Scientist: What is the target, and where does the binder sit?

Colleague: It is a DUF2513 domain-containing protein from Pseudomonas sp. ICMP 460. The binder, a nanobody, sits against several helices and neighbouring loops. The structures and outcomes here may be plausible, but all are computed, not measured.

Scientist: The target sequence is: MERNLNLALSILQTVAKHQDLAGISSMLLINSLMGTQNGIQAIQCDGYIDLIHHLDLLVGAGYLLCHGRNPSLIGDEVGCSNEPTFYHLTWAGHDLLDALSSR

The starting nanobody, our first reference, is: QVQLVESGGGLVQAGDSLRLSCAASGRTLNAKAMGWFRQALGKEREFVAVIFWHFRNTYYTDSVKGRFTISRDNAKNTVYLQMNSLKPEDTAVYYCARGDGAGVSDYSSADEYDYWGQGTQVTVSS

In silico complex, binder last:
Amino acid sequence: MERNLNLALSILQTVAKHQDLAGISSMLLINSLMGTQNGIQAIQCDGYIDLIHHLDLLVGAGYLLCHGRNPSLIGDEVGCSNEPTFYHLTWAGHDLLDALSSR
Amino acid sequence: QVQLVESGGGLVQAGDSLRLSCAASGRTLNAKAMGWFRQALGKEREFVAVIFWHFRNTYYTDSVKGRFTISRDNAKNTVYLQMNSLKPEDTAVYYCARGDGAGVSDYSSADEYDYWGQGTQVTVSS
Repeated sequence: MERNLNLALSILQTVAKHQDLAGISSMLLINSLMGTQNGIQAIQCDGYIDLIHHLDLLVGAGYLLCHGRNPSLIGDEVGCSNEPTFYHLTWAGHDLLDALSSR
Repeated sequence: QVQLVESGGGLVQAGDSLRLSCAASGRTLNAKAMGWFRQALGKEREFVAVIFWHFRNTYYTDSVKGRFTISRDNAKNTVYLQMNSLKPEDTAVYYCARGDGAGVSDYSSADEYDYWGQGTQVTVSS
């Protein structure tokens, strides 16, 4: 799968707009980008794997942090295996968002 | 600024087909969702169809499912609404709209869309 910079921009924008103290839940993020109402619907859509791959790329590159429900207050686990899973923009993620927004 | 311009409306008979176009002018469109809404005389604007840009996921109001198809052309920044088997109750002004995706959690709500076209009239005679 090639990197899609327009998709990356959309992911970063969605996280930036909707994150609160707990970040944005993976369900809200995925559903917002695909127009789905739940995870079962999302998994059945074409492009779900590509979206998950782009999320993995952004986390692996340090632009997103995925974690459990409250990484800063109760010491929830960092990592994408938590249930529920949340995402935050990192400092570098904000920088990438700014760079992609200005192109 | 992004400007949206609809075209392709007209007067047709029940059972006919029309294809509406929505062209974005200005900068390249980086929308997450593009939608079509319609407003019949004396009624509120209602959701018709939406396409999510990156994955081409499409969703429709129940009354048009199987008859209308929304699609996009990456090369031309253009969204289409193919309307088949038109009925008199499809008569309305059709509006193209853009949602920035960052807030499109309820794609059937007009409030989720930040740019609108001027509308194109579709009239279906019995």

Numbering runs sequentially along each chain. What does the mutant with F52I and Y59M do?

Colleague: The modelled interface deteriorates sharply. In the reference, binder Phe52 lies against target Leu33, Met34 and Gly35, while Tyr59, also in CDR2, touches Gly35 and hydrogen-bonds to the Met34 backbone. With both rings gone, the nanobody cannot be placed reliably.

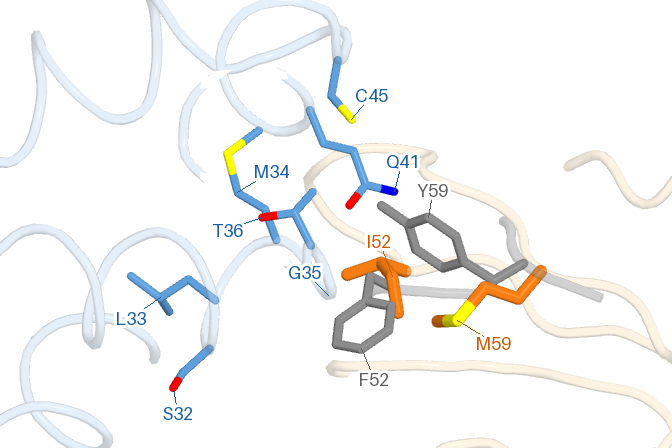
F52I and Y59M near target Leu33, Met34 and Gly35, with old side chains gray, new ones orange and target residues blue. The close-ups each come from a single predicted structure, whose polar contacts are dashed; some don't hold up in repeat predictions, and the text doesn't count them.

Scientist: And F52M, F55P and Y59F?

Colleague: That mutant ranks far lower, with no dependable pose. Binder Phe55 normally meets target Leu7, Met34, Gly47 and Leu51, a largely nonpolar patch. Proline may distort CDR2, and phenylalanine lacks Tyr59's hydroxyl, but the effects cannot be separated.

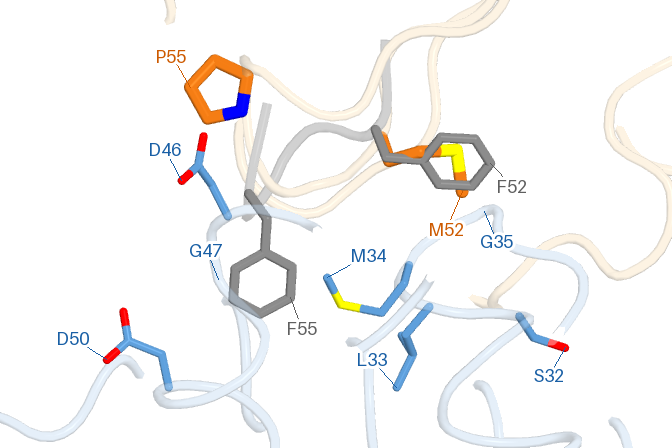
F52M and F55P near target Leu33, Met34, Gly35 and Gly47.

Scientist: What about F52L with D100N?

Colleague: It badly underperforms in silico, and its placement is uncertain. Asp100, in the binder's CDR3, only grazes target Lys17, so losing the Phe52 ring is the likelier cause.

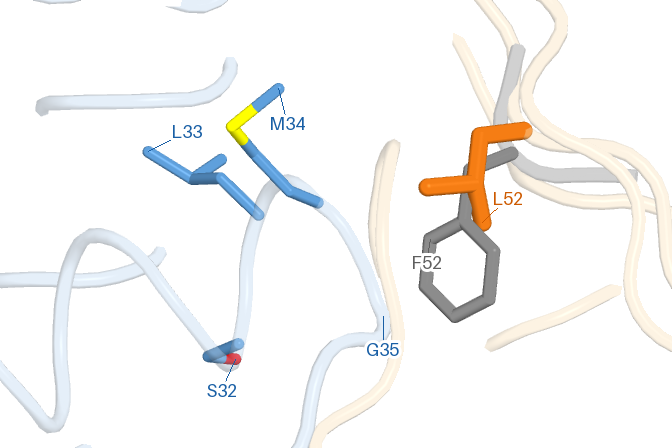
F52L beside target Ser32, Leu33, Met34 and Gly35.

Scientist: Suppose F52L comes with V104S instead?

Colleague: The pair is expected to reduce affinity greatly, again without a trustworthy pose. Binder Val104 just brushes target Ser32, so suspicion falls on the shared swap: leucine may not replace a flat ring here.

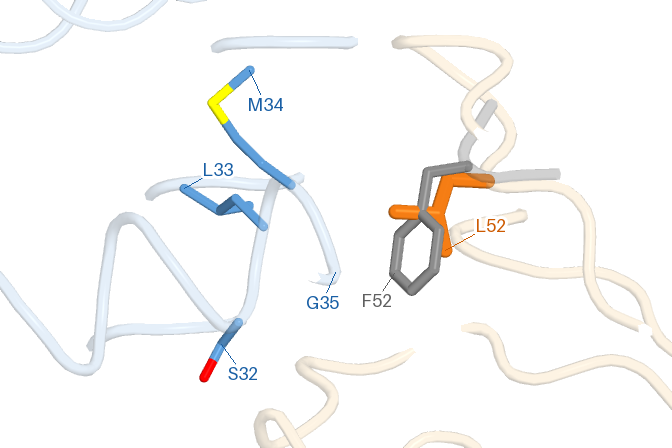
F52L against the target stretch from Ser32 to Gly35.

Scientist: How do H54S and V104K fare?

Colleague: They are predicted to diminish binding severely. Binder His54 nestles against target Asn6, Leu7 and Ser10, hydrogen-bonding to Ser10. Serine may be too short for that, though the added lysine could also explain why no credible pose emerges.

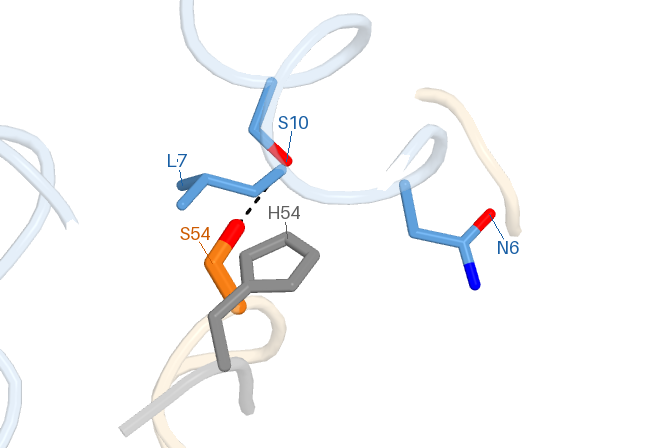
H54S beside target Asn6, Leu7 and Ser10.

Scientist: What of N57A, G101L and G103V?

Colleague: This mutant ranks lower. Binder Ala57 touches target Gly35 but cannot make Asn57's hydrogen bond to the Met34 backbone, and Tyr59's bond shifts from Met34 to Gly35. In CDR3, Leu101 keeps the backbone bond to target Ser32, while Val103 loses glycine's faint contact with target His18.

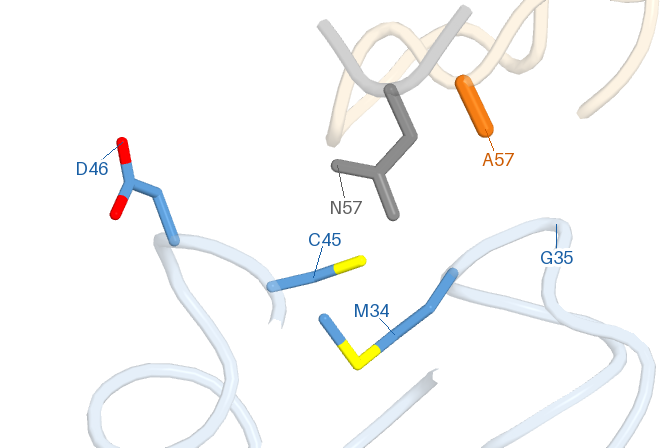
N57A near target Met34 and Gly35.

Scientist: And L29F, A33L and W53V?

Colleague: The modelled interface improves, making this the reference. None of these CDR1 and CDR2 positions steadily touches the target before or after, yet binder Val104 now rests against target His18 and Ser32. The swaps may act indirectly, by reshaping the loops.

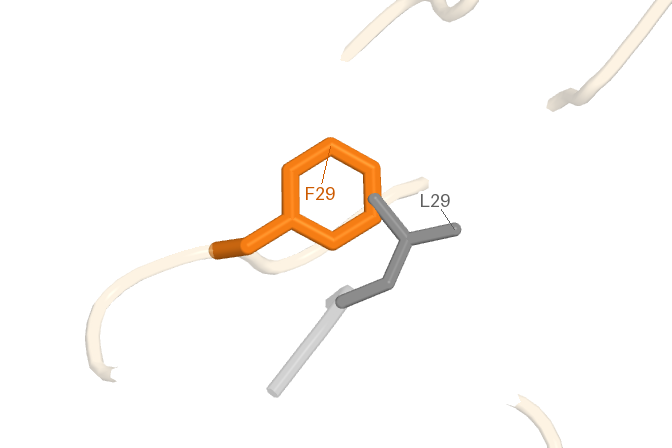
L29F, with the old binder laid onto the new pose and no target residue close enough to draw.

Scientist: What happens with H54N and N57R?

Colleague: The mutant underperforms in silico. Binder Asn54 hydrogen-bonds to target Asn6 and Ser10, keeping a polar link there. Arg57 spreads over target Gly35, Thr36, Gln41 and Cys45, but positions 57 and 59 both lose their bonds to the Met34 backbone, which may matter more.

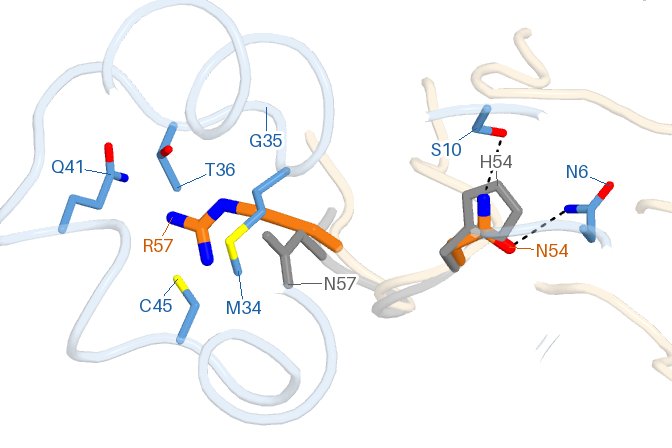
H54N and N57R near target Asn6, Ser10, Met34 and Gly35.

Scientist: How about T28A with Y59E?

Colleague: Together they are expected to reduce affinity drastically, and the pose becomes unreliable. Binder Thr28 only skims target Arg103, whereas Tyr59 bonds to the backbone of target Met34 and Gly35. Glutamate, shorter and charged, probably suits that backbone poorly.

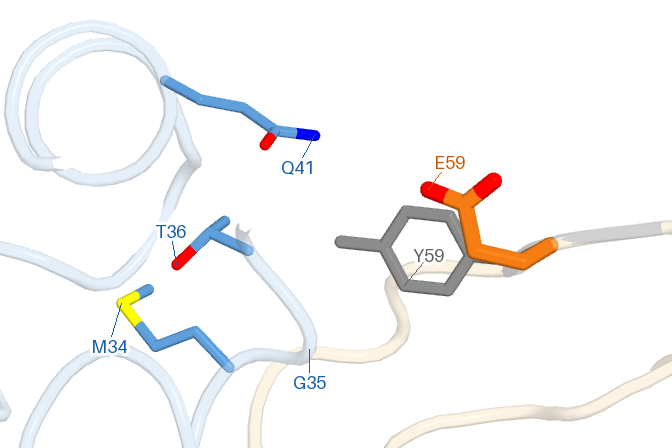
Y59E near target Met34 and Gly35, with the mutant laid onto the earlier design's pose.

Scientist: And F55M with D100Y?

Colleague: The ranking falls far lower, with no convincing placement. Methionine replaces binder Phe55 on the nonpolar patch, and bulky tyrosine replaces Asp100, which lightly touches target Gln13. The contacts don't reveal which is responsible.

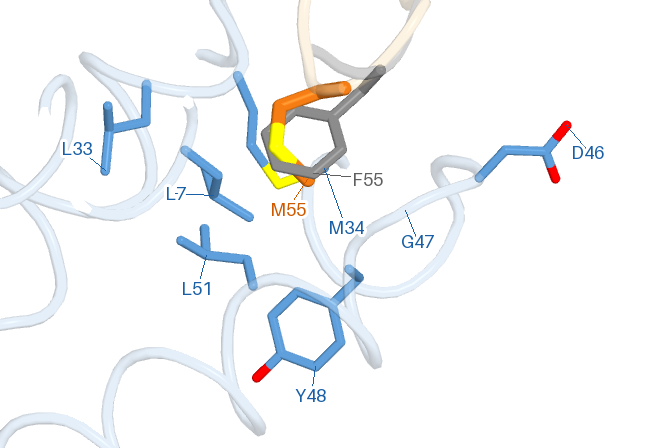
F55M among target Leu7, Leu33, Met34, Gly47 and Leu51.

Scientist: What do F52Y and F55V do?

Colleague: The mutant ranks about level, so the reference stays. Binder Tyr52 keeps phenylalanine's contacts. Val55 retains target Met34 and Gly47 but loses Leu7, Leu33 and Leu51, while His54 gains a bond to the target's Asn6 backbone. A ring seems more dispensable at 55 than at 52.

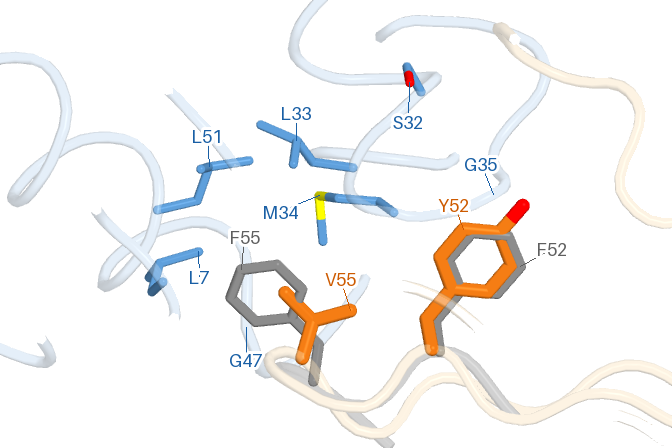
F52Y and F55V near target Leu7, Leu33, Met34 and Gly47.

Scientist: And F52V with Y59W?

Colleague: The modelled interface deteriorates greatly. Binder Val52 reaches only target Met34, giving up Leu33 and Gly35. Trp59 touches target Gln41 and still bonds to the Gly35 backbone, but loses Tyr59's bond to Met34.

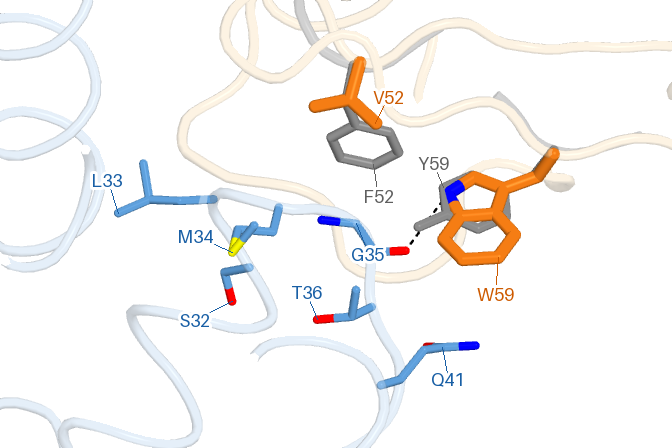
F52V and Y59W near target Met34, Gly35 and Gln41.

Scientist: Where do Y59R and D100P land?

Colleague: Far lower in the ranking. Binder Arg59 keeps only the bond to target Gly35. Pro100 grazes target Lys17 instead of Gln13, and CDR3 trades its hold on target His18 and Ser32 for contacts with Ser10, Gln13 and Thr14. Either change could be costly.

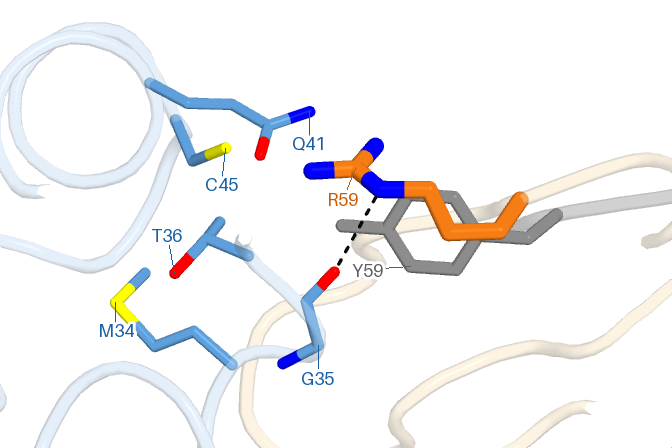
Y59R near target Met34, Gly35 and Gln41.

Scientist: What about K32L and S105D?

Colleague: They are predicted to boost binding and are carried forward. Binder Leu32 keeps lysine's contact with target Leu33 but drops its bond to Ser32. Position 105 has no stable contact either way. Binder Gly101 gains a backbone bond to target Lys17 while Val104 leaves Ser32, so the contacts offer no clear explanation.

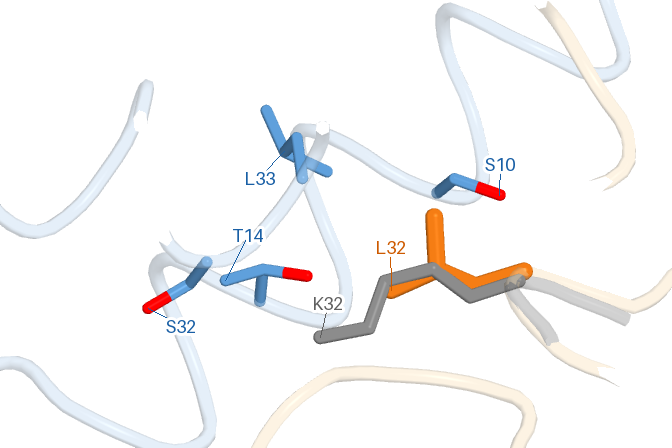
K32L near target Ser32 and Leu33.

Scientist: And N30T with Y59W?

Colleague: This mutant underperforms heavily in silico. Binder Thr30 touches target Leu9 just as Asn30 does. Trp59 again reaches target Gln41 and misses the Met34 bond, while binder Phe52 loses target Leu33. The larger ring may unsettle CDR2.

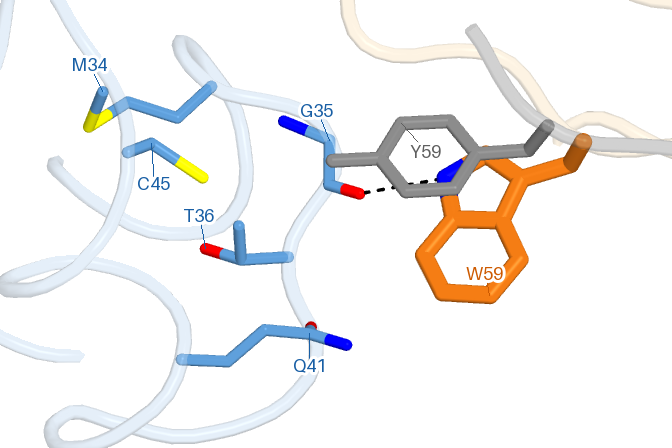
Y59W beside target Met34, Gly35 and Gln41.

Scientist: How do A31T and L32K compare?

Colleague: They are expected to enhance affinity, giving a new reference. Restored binder Lys32 bonds to the target's Ser32 backbone and still touches Leu33. Thr31 loses alanine's slight contact with target Ser10. Elsewhere, binder Arg27, Gly101 and Val104 engage target Arg103, Thr14 and Leu28 respectively, with Gly101 leaving Lys17. Since reversing K32L also accompanies a gain, neither residue is clearly preferable there.

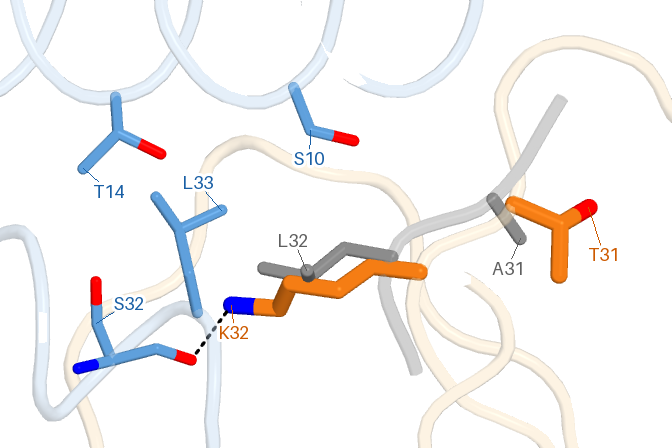
A31T and L32K near target Ser10, Ser32 and Leu33.

Scientist: Which design is best overall?

Colleague: That last one, carrying L29F, A31T, A33L, W53V and S105D. It ranks far higher than the start, with a confidently modelled interface in which binder Phe29 now meets target Leu9 and Arg103.

Its sequence is: QVQLVESGGGLVQAGDSLRLSCAASGRTFNTKLMGWFRQALGKEREFVAVIFVHFRNTYYTDSVKGRFTISRDNAKNTVYLQMNSLKPEDTAVYYCARGDGAGVDDYSSADEYDYWGQGTQVTVSS

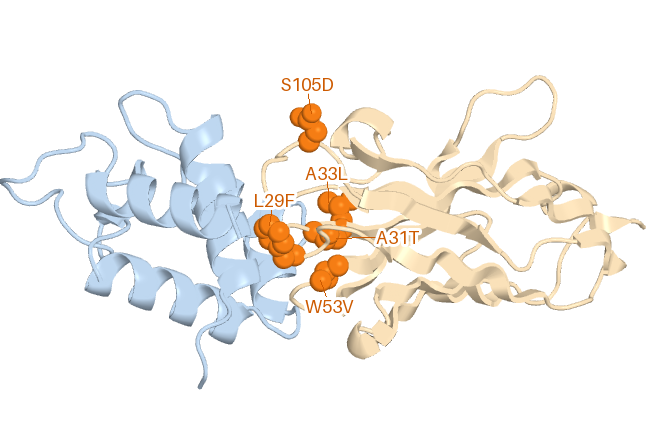
The final complex, target pale blue and binder pale orange, with side chains that differ from the start as orange spheres.

Scientist: So what does this target want?

Colleague: The predictions favor a binder whose CDR2 grips the target's Leu33 to Gly35 stretch: an aromatic ring at 52, with Asn57 and Tyr59 bonding to the Met34 backbone. They also favor a hydrogen-bonding residue such as His54 facing target Ser10, and a nonpolar one at 55, where phenylalanine covers more than valine. In CDR3, the best design uses backbone bonds from Gly101 and Ala102 to target Gln13, Thr14 and His18, with nonpolar Val104 against His18, Leu28 and Ser32.

Swaps always come in groups here, so individual credit is inferred. Still, the predicted gains come from changes around the edge of this core, and the things to avoid are non-aromatic residues at 52, replacing Tyr59, and giving up the Met34 backbone bonds.